Substitutions in a minibinder against an Arm DNA-binding domain-containing protein

The target is an Arm DNA-binding domain-containing protein from Gammaproteobacteria.

Target sequence: MPLSDTAARQAKFTGKQQKLSDEKGLFLLITSSGKYWRLKFRFGGKEKVLALGVYPEVSLKDARVKREEARRLMASIQVLPESRAR

Starting binder sequence: QNEFDELFLAKLRRVFAKTSDVSRLFIGAQLAYSEVFDLLRSRPGVSREEIRRFRRSAYRIARRLFRSSGVSSAEAKRLARRVLSTVQ

Modelled complex:
């Protein structure tokens, strides 16, 4: 089930970190210091996490836009090829 | 020895050449850091000291490039720290 605006707004830190999942790897991390948008993805068989912003400065709608932008960047960012002599 | 620093710098420069939007720079920087860190950790026999040295260098490299993009010194430091926090 995708995350709702109501769930994001009403979530409270209860003494233990909590993740509220959306779709396609996006989740909201609830901590004692705030609520943080994160994007989970896999690279080389390892799970990785990107920071996308802070709720509510970044809304749920904005976080989803940033997720799509990050996914496009992963597919299209041109960095120098890894060079290895073999 | 500096091959990972140079690789990170090269990947970061390509991100910074394609956009001036700080949000995109931050996302791209996290991706670049994560990729190079993975390569470093994959090296047989890599030590914790080598990893710490790379993390210090990566912080300085990222901070410098964020400053060159026009953000304040304080914001560049904050963004660079956050870039390095993306690895689990």
């Amino acid at each position: 089930m995708p995350l709702s605006d109501t769930a994001a707004r009403q979530a409270k830190f209860t003494g233990k970190q909590q993740k509220l999942s959306d779709e396609k790897g996006l989740f909201l991390l609830i901590t004692s210091s705030g609520k943080y948008w994160r994007l989970k993805f896999r690279f080389g068989g390892k799970e990785k996490v990107l920071a996308l912003g802070v709720y509510p400065e970044v809304s749920l709608k904005d976080a989803r836009v940033k997720r799509e932008e990050a996914r496009r960047l992963m597919a299209s960012i041109q960095v120098l090829p890894e060079s290895r002599a073999r | 020895q500096n091959e990972f620093d140079e690789l990170f710098l090269a990947k970061l420069r390509r991100v910074f050449a394609k956009t001036s939007d700080v949000s995109r720079l931050f996302i791209g920087a996290q991706l670049a850091y994560s990729e190079v860190f993975d390569l470093l950790r994959s090296r047989p026999g890599v030590s914790r000291e080598e990893i710490r040295r790379f993390r210090r260098s990566a912080y300085r490299i990222a901070r410098r490039l964020f400053r060159s993009s026009g953000v304040s010194s304080a914001e560049a430091k904050r963004l660079a720290r956050r870039v390095l926090s993306t690895v689990q």

Every structure and every effect on binding described here comes from computation, not experiment.

The first mutant combines p.Ser34Gln and p.Thr86Met, and its predicted affinity improves greatly. In the binder's second helix, Ser34 hydrogen-bonds to target Lys48, whereas the longer Gln34 reaches the backbone of Val49. In a binder loop, Thr86 only grazes Val49, but Met86 lies against target Arg38, Val49, Leu50 and Ala51. A flexible, nonpolar side chain plausibly suits this strand surface, though either substitution could supply the gain. This mutant becomes the reference, the design that later changes build on.

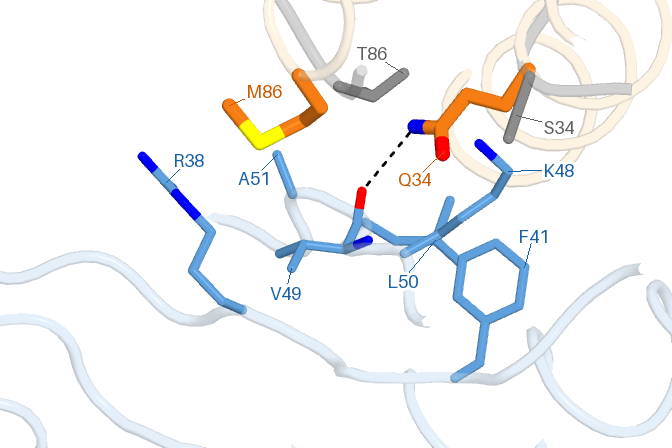
Substitutions p.Ser34Gln and p.Thr86Met, with old side chains in gray, new ones in orange, and target residues including Arg38, Lys48 and Val49 in blue. The close-ups each come from a single predicted structure, whose polar contacts are dashed; the discussion ignores those that don't recur across predictions.

Carrying p.Gln34Asp and p.Asp38Gln, the modelled complex appears far less stable than the reference. No reliable binding pose emerges. Aspartate at binder position 34 cannot donate the side-chain hydrogen bond to target Val49, and neutral glutamine at 38 cannot form a salt bridge with target Lys48. Either loss could matter, and neither substitution is kept.

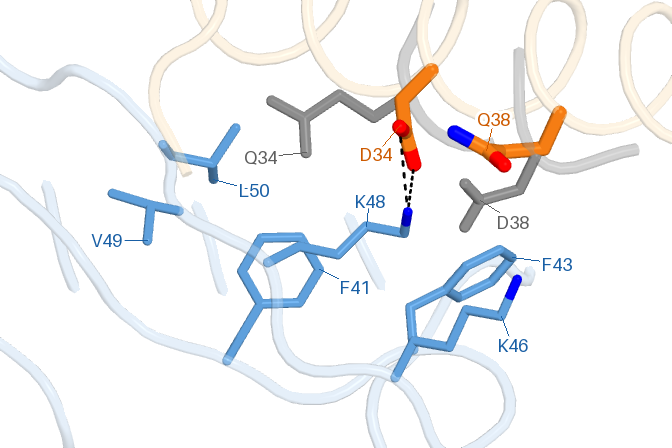
Substitutions p.Gln34Asp and p.Asp38Gln with target Lys46, Lys48 and Val49.

Consider p.Lys11Asn, p.Arg24Val, p.Ala32Ile and p.Ser47Thr. Together they are predicted to help binding. Binder position 11, in the first helix, moves from brushing target Leu80 to resting on Val79, which binder Leu7 now also meets. Val24 trades a salt bridge with target Glu69 for contact with Leu73, and Ile32 reaches target Ile77 where alanine had no stable partner. Position 47 stays off the interface. Broader hydrophobic coverage may explain the gain, and all four enter the reference.

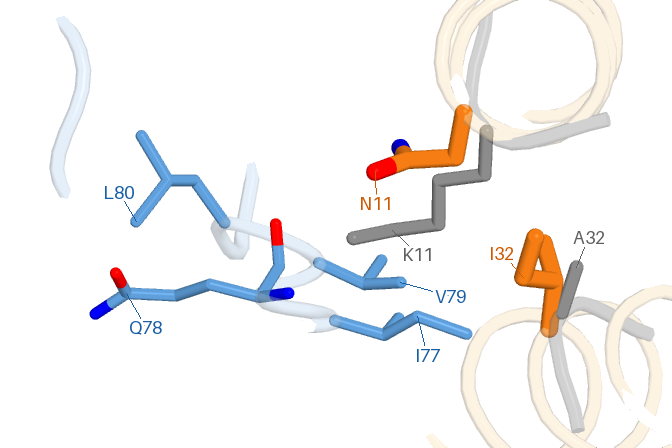
Substitutions p.Lys11Asn and p.Ala32Ile with target Ile77, Val79 and Leu80.

Swapped into the reference, p.Phe26Leu severely impairs predicted binding. Binder Phe26, in the second helix, rests on target Ala51, and with leucine the complex cannot be placed with confidence. The broad ring may cover this small residue in a way that a branched chain cannot. Phe26 stays.

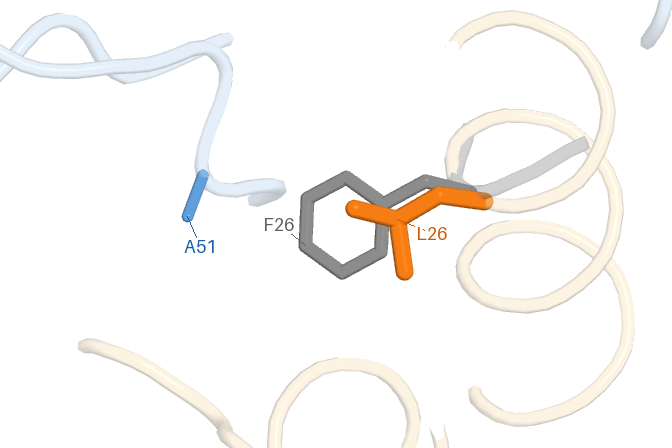
Substitution p.Phe26Leu with target Ala51.

The mutant with p.Glu3Asp, p.Val24Arg, p.Ile27Met and p.Leu31Glu shows sharply reduced binding in the calculation. It has no dependable pose and is dropped. In the reference, binder Leu31 sits among target Phe41, Leu50, Leu73, Met74 and Ile77, where burying a carboxylate should be costly. However, Val24 and Ile27 also cover target Leu73, so the cause may be shared. Glu3 has no steady contact to lose.

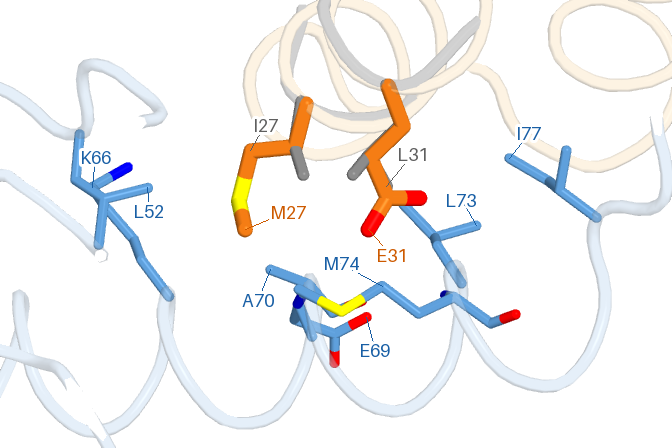
Substitutions p.Leu31Glu and p.Ile27Met, laid onto the earlier design's pose, with target Leu52, Leu73, Met74 and Ile77.

Together, p.Phe26Leu, p.Ile27Phe, p.Asp38Asn and p.Ser42His greatly weaken predicted binding. The binder shifts, and its residue 27 leaves target Leu52, Lys66, Ala70 and Leu73 for Phe41, Leu50 and Met74. Leu26 loses target Ala51, Asn38 loses the salt bridges to Lys46 and Lys48, and His42 loses a faint contact with Lys46. New contacts elsewhere apparently fail to compensate. Since p.Phe26Leu is damaging alone, the other three cannot be judged, and the reference stands.

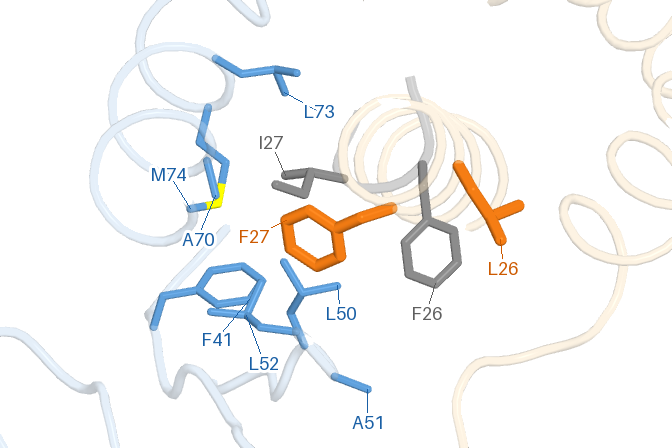
Substitutions p.Ile27Phe and p.Phe26Leu with target Phe41, Ala51, Leu52 and Leu73.

Next come p.Leu7Glu, p.Gln30Lys, p.Gln34Lys and p.Arg82Lys, which lower predicted affinity by a wide margin. No convincing pose remains. In the reference, binder Leu7 covers target Val79, while Gln30 and Gln34 hydrogen-bond to the backbone at Ala51 and Val49; binder Arg82 hardly reaches target Gly53. Putting charges at one nonpolar contact and two backbone contacts probably suits this surface poorly. The set is discarded.

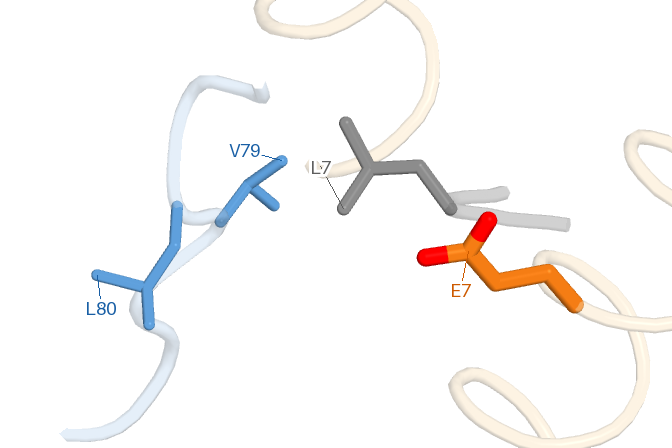
Substitution p.Leu7Glu, laid onto the earlier design's pose, with target Val79 and Leu80.

With p.Glu35Gln, the predicted complex appears about as stable as the reference. Both side chains lie against target Phe43 and Val79, suggesting that shape matters more than charge at this second-helix position. Binder Asp38 and Leu39 gain contact with Phe43, while Gln34 loses a backbone hydrogen bond to target Lys48 and Met86 loses Leu50. The reference keeps Glu35 for now.

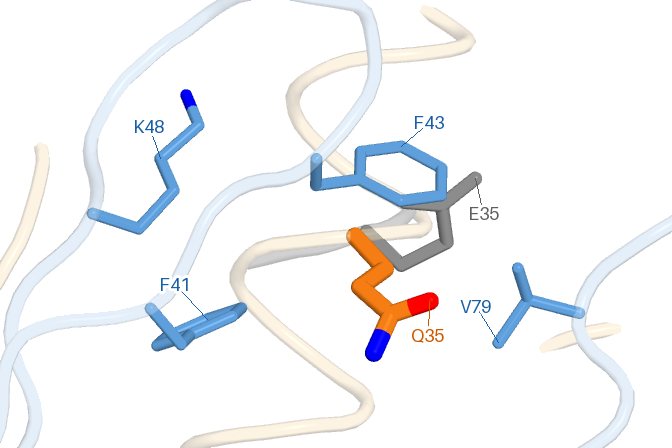
Substitution p.Glu35Gln with target Phe43 and Val79.

Now take p.Leu7Val, p.Leu31Arg, p.Ile32Thr and p.Arg82Glu. They are predicted to hurt binding badly. The model settles on no trustworthy pose. Arginine brings charge to the hydrophobic site around binder position 31, and the smaller Val7 and Thr32 offer less nonpolar surface to target Val79 and Ile77. Position 82 is only peripheral. These are plausible costs that cannot be separated, and none of the four is retained.

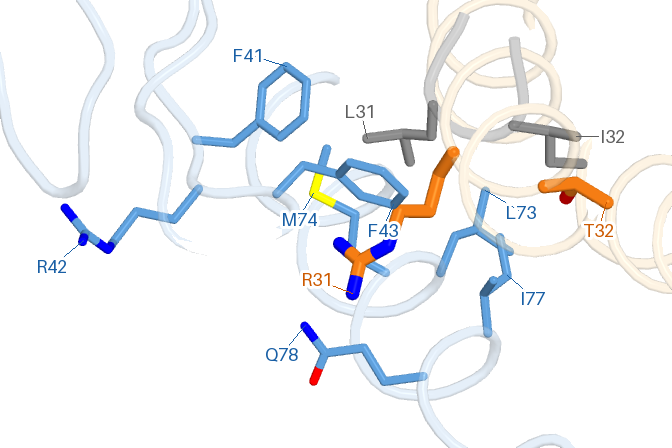
Substitutions p.Leu31Arg and p.Ile32Thr with target Phe41, Leu73, Met74 and Ile77.

Introduced into the reference, p.Leu39Met and p.Met86Val strongly impair computed binding. Binder residue 39 only skims target Val79 either way. Val86 still meets target Val49, Leu50 and Ala51 but no longer reaches Arg38, and binder Ile27 loses target Lys66. Methionine's length may matter, although these modest changes do not fully explain so large a drop. The pair is set aside.

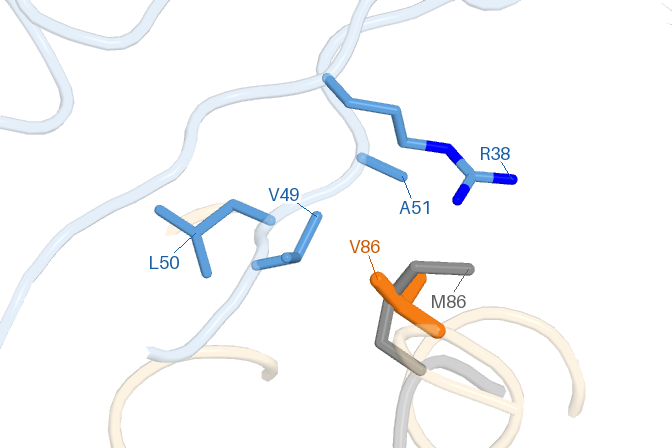
Substitution p.Met86Val with target Arg38, Val49, Leu50 and Ala51.

The p.Asn11Asp and p.Met86Gln mutant shows reduced predicted binding. Binder Asp11 leaves target Val79 and only brushes Arg84. Gln86 is about as long as methionine, yet it loses target Arg38 and scarcely meets Val49, Leu50 and Ala51. Read alongside valine, this suggests that position 86 needs both reach and nonpolar character, though neither replacement is tested alone. The reference is unchanged.

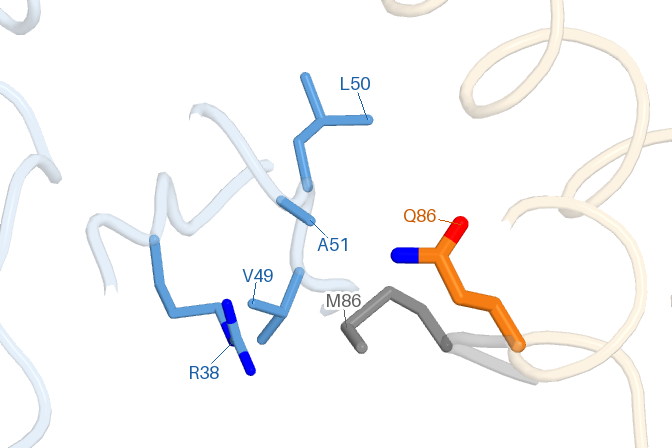
Substitution p.Met86Gln with target Arg38, Val49, Leu50 and Ala51.

The combination of p.Leu7Phe, p.Leu31Phe, p.Asp38Asn and p.Leu39Val weakens modelled binding substantially. Binder Phe7 spreads over target Gln78 to Leu80, Val39 reaches Leu80 and Ala85, and Phe31 gains Phe43 and Lys48 while losing Leu73. But the binder moves: Ile27 comes off target Ala70 and Leu73, and Asn38 makes neither lysine salt bridge. Larger side chains may be adding contacts at the expense of the overall fit. Nothing is carried forward.

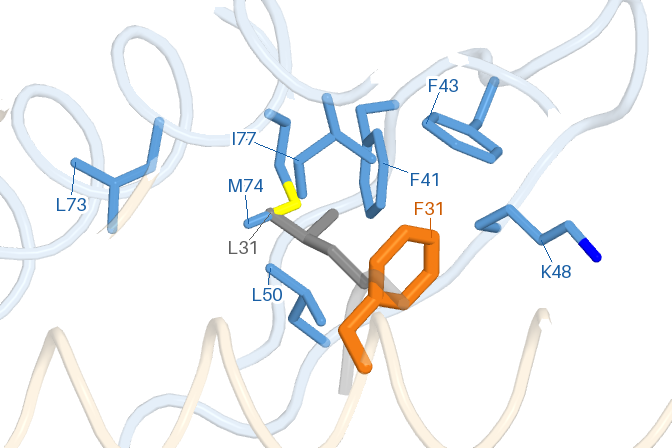
Substitution p.Leu31Phe with target Phe41, Phe43, Leu50 and Leu73.

The single substitution p.Ala10Arg leaves predicted affinity essentially as it is. Ala10, in the binder's first helix, has no stable partner, and arginine only grazes target Leu80. This position seems to have room for a long, charged side chain without profiting from it. Ala10 remains.

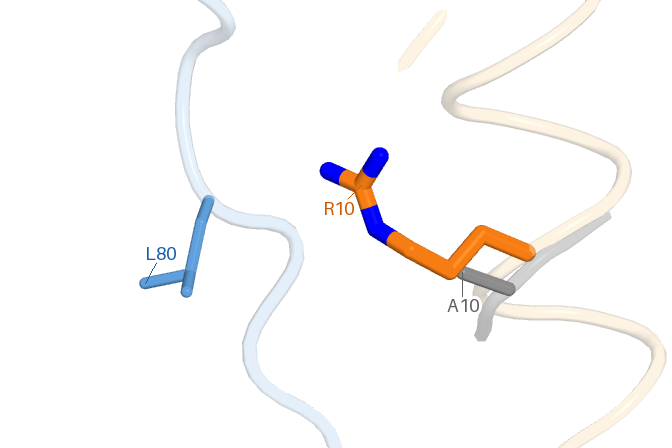
Substitution p.Ala10Arg with target Leu80.

Bearing p.Gln30Tyr and p.Leu31Phe, the computed complex appears much less stable than the reference. Its pose is unresolved. Binder Gln30 normally lies on target Leu50 and Ala51 and hydrogen-bonds to the Ala51 backbone, right beside the hydrophobic site filled by Leu31. Two adjacent rings may crowd this region and displace that bond. Both are rejected.

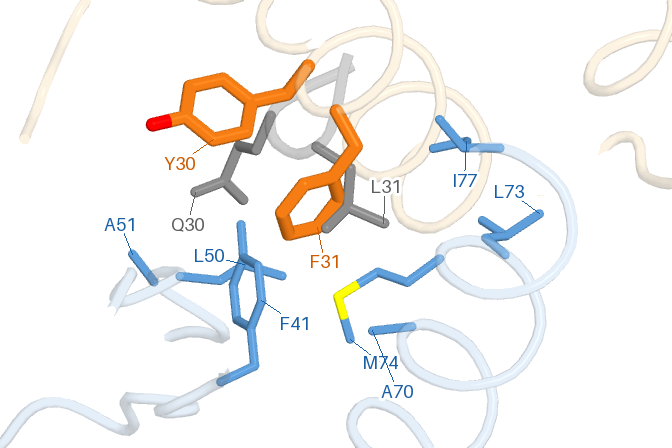
Substitutions p.Leu31Phe and p.Gln30Tyr with target Phe41, Leu50, Ala51 and Leu73.

Turn to p.Glu3Gln, p.Phe4Trp, p.Leu31Lys and p.Asp38Thr. They are expected to hurt binding severely. No credible pose is found. Binder positions 3 and 4 have no steady target contacts in the reference, so the likelier causes are a charge in place of Leu31 and the removal of the carboxylate that pairs with target Lys46 and Lys48. The reference holds.

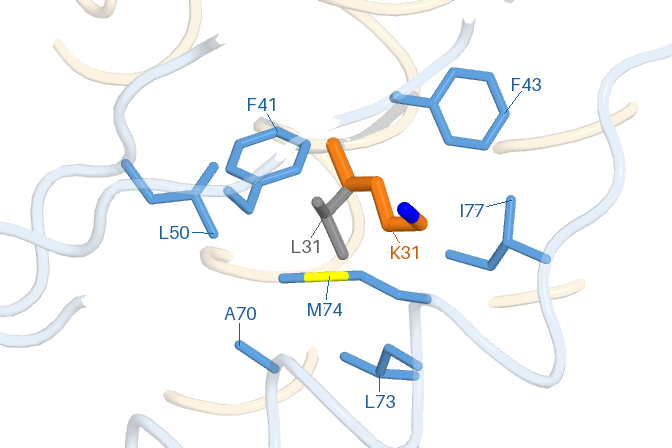
Substitution p.Leu31Lys, laid onto the earlier design's pose, with target Phe41, Leu50, Leu73 and Met74.

Placed in the reference, p.Glu6Arg, p.Val15Leu, p.Glu35Gln and p.Val36Met boost predicted binding. Binder Gln35 keeps its contacts with target Phe43 and Val79 and now hydrogen-bonds to the backbone of Ile77 and Val79, as an amide donor can. Met36 and Leu39 settle onto Val79, Leu15 loses target Ile77, and position 6 has no stable partner before or after. Because p.Glu35Gln alone is neutral, its new bonds may depend on the accompanying changes. All four join the reference.

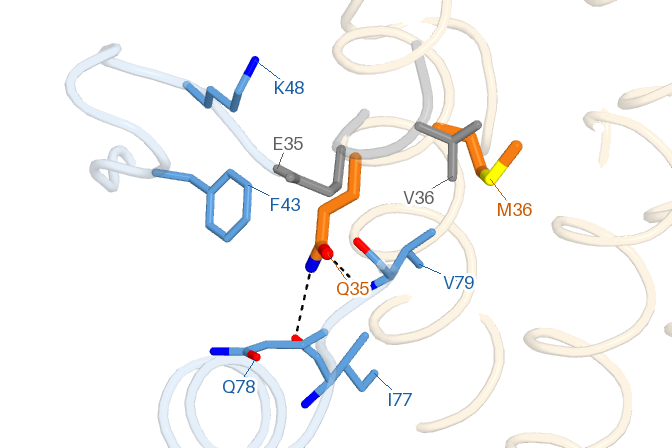
Substitutions p.Glu35Gln and p.Val36Met with target Phe43, Ile77 and Val79.

The p.Gln30Glu and p.Gln34Tyr mutant shows greatly reduced binding in the model. It yields no reliable pose. The two binder glutamines hydrogen-bond to the target backbone at Ala51 and Val49. Glutamate keeps the shape but lacks the amide donor, and tyrosine has a very different reach, so both bonds are probably at risk. The glutamines are kept.

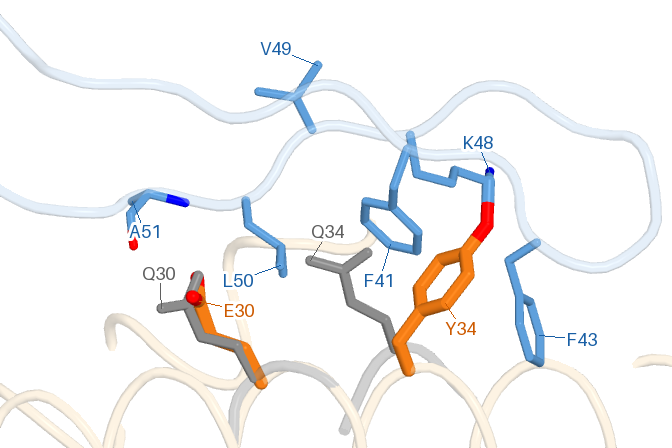
Substitutions p.Gln34Tyr and p.Gln30Glu with target Val49, Leu50 and Ala51.

Combining p.Asn11Gln, p.Phe26Leu, p.Leu31Glu and p.Ile32Leu sharply weakens predicted binding. The binder's placement is again uncertain. This mutant repeats the damaging loss of the ring over target Ala51 and puts a charge at hydrophobic position 31. That obscures any effect of the milder changes at binder positions 11 and 32, which contact target Val79 and, for 32, Ile77. It is not adopted.

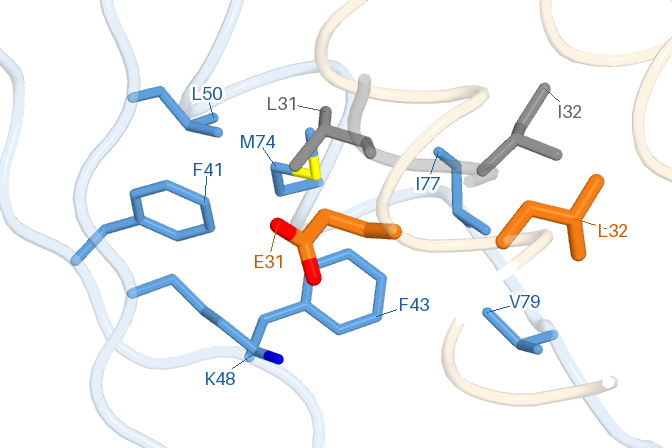
Substitutions p.Leu31Glu and p.Ile32Leu with target Phe41, Met74, Ile77 and Val79.

The reversion p.Met36Val improves predicted affinity. Both residues touch target Val79, and binder Leu39 loses its contact there, so the contacts do not explain the gain. The result does suggest that methionine was not what helped in the earlier group of four. Val36 is carried forward.

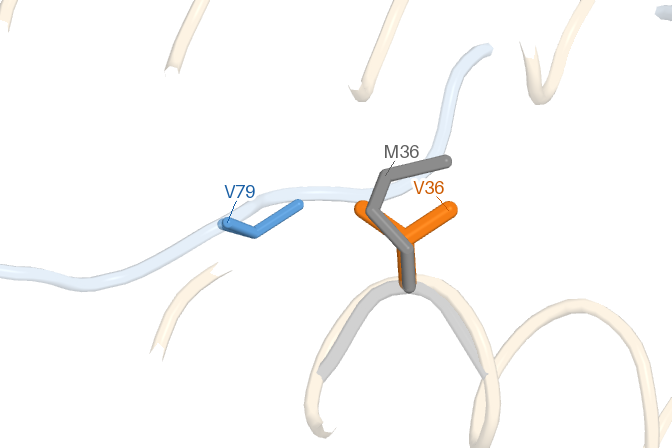
Substitution p.Met36Val with target Val79.

This last reference is the best design overall, with a confidently modelled interface and far better predicted binding than the start. It carries p.Glu6Arg, p.Lys11Asn, p.Val15Leu, p.Arg24Val, p.Ala32Ile, p.Ser34Gln, p.Glu35Gln, p.Ser47Thr and p.Thr86Met. In its final model, binder Arg6 forms a salt bridge with target Glu82, and Leu39 rests on target Pro81.

Final binder sequence: QNEFDRLFLANLRRLFAKTSDVSVLFIGAQLIYQQVFDLLRSRPGVTREEIRRFRRSAYRIARRLFRSSGVSSAEAKRLARRVLSMVQ

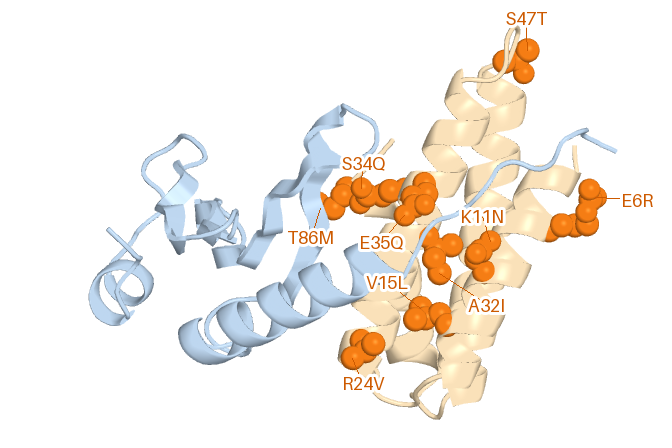
The whole final complex, with the target in pale blue, the binder in pale orange, and side chains that differ from the start as orange spheres.

Against this target, the predictions favor a binder helix with a compact hydrophobic center. Leu31 sits among target Phe41, Leu50, Leu73, Met74 and Ile77, with Val24 and Ile27 extending over the target's helix and Phe26 covering Ala51. Binder Leu7, Asn11, Ile32 and Val36 cover the target loop at Ile77 and Val79, where valine does better than methionine at 36. Long, nonpolar Met86 spans target Arg38 and Val49 to Ala51.

Around that center, the predictions favor glutamines at binder positions 30 and 34 to hydrogen-bond with the target's strand backbone, and an acid at 38 for target Lys48. Gln35 bonds to the loop backbone, although it brings no gain alone. They disfavor leucine at 26, charged or aromatic residues at 30, 31 and 34, neutralizing Asp38, and a short or polar side chain at 86. Of these warnings, only the one at position 26 rests on a single substitution; the rest are inferred from combined mutants.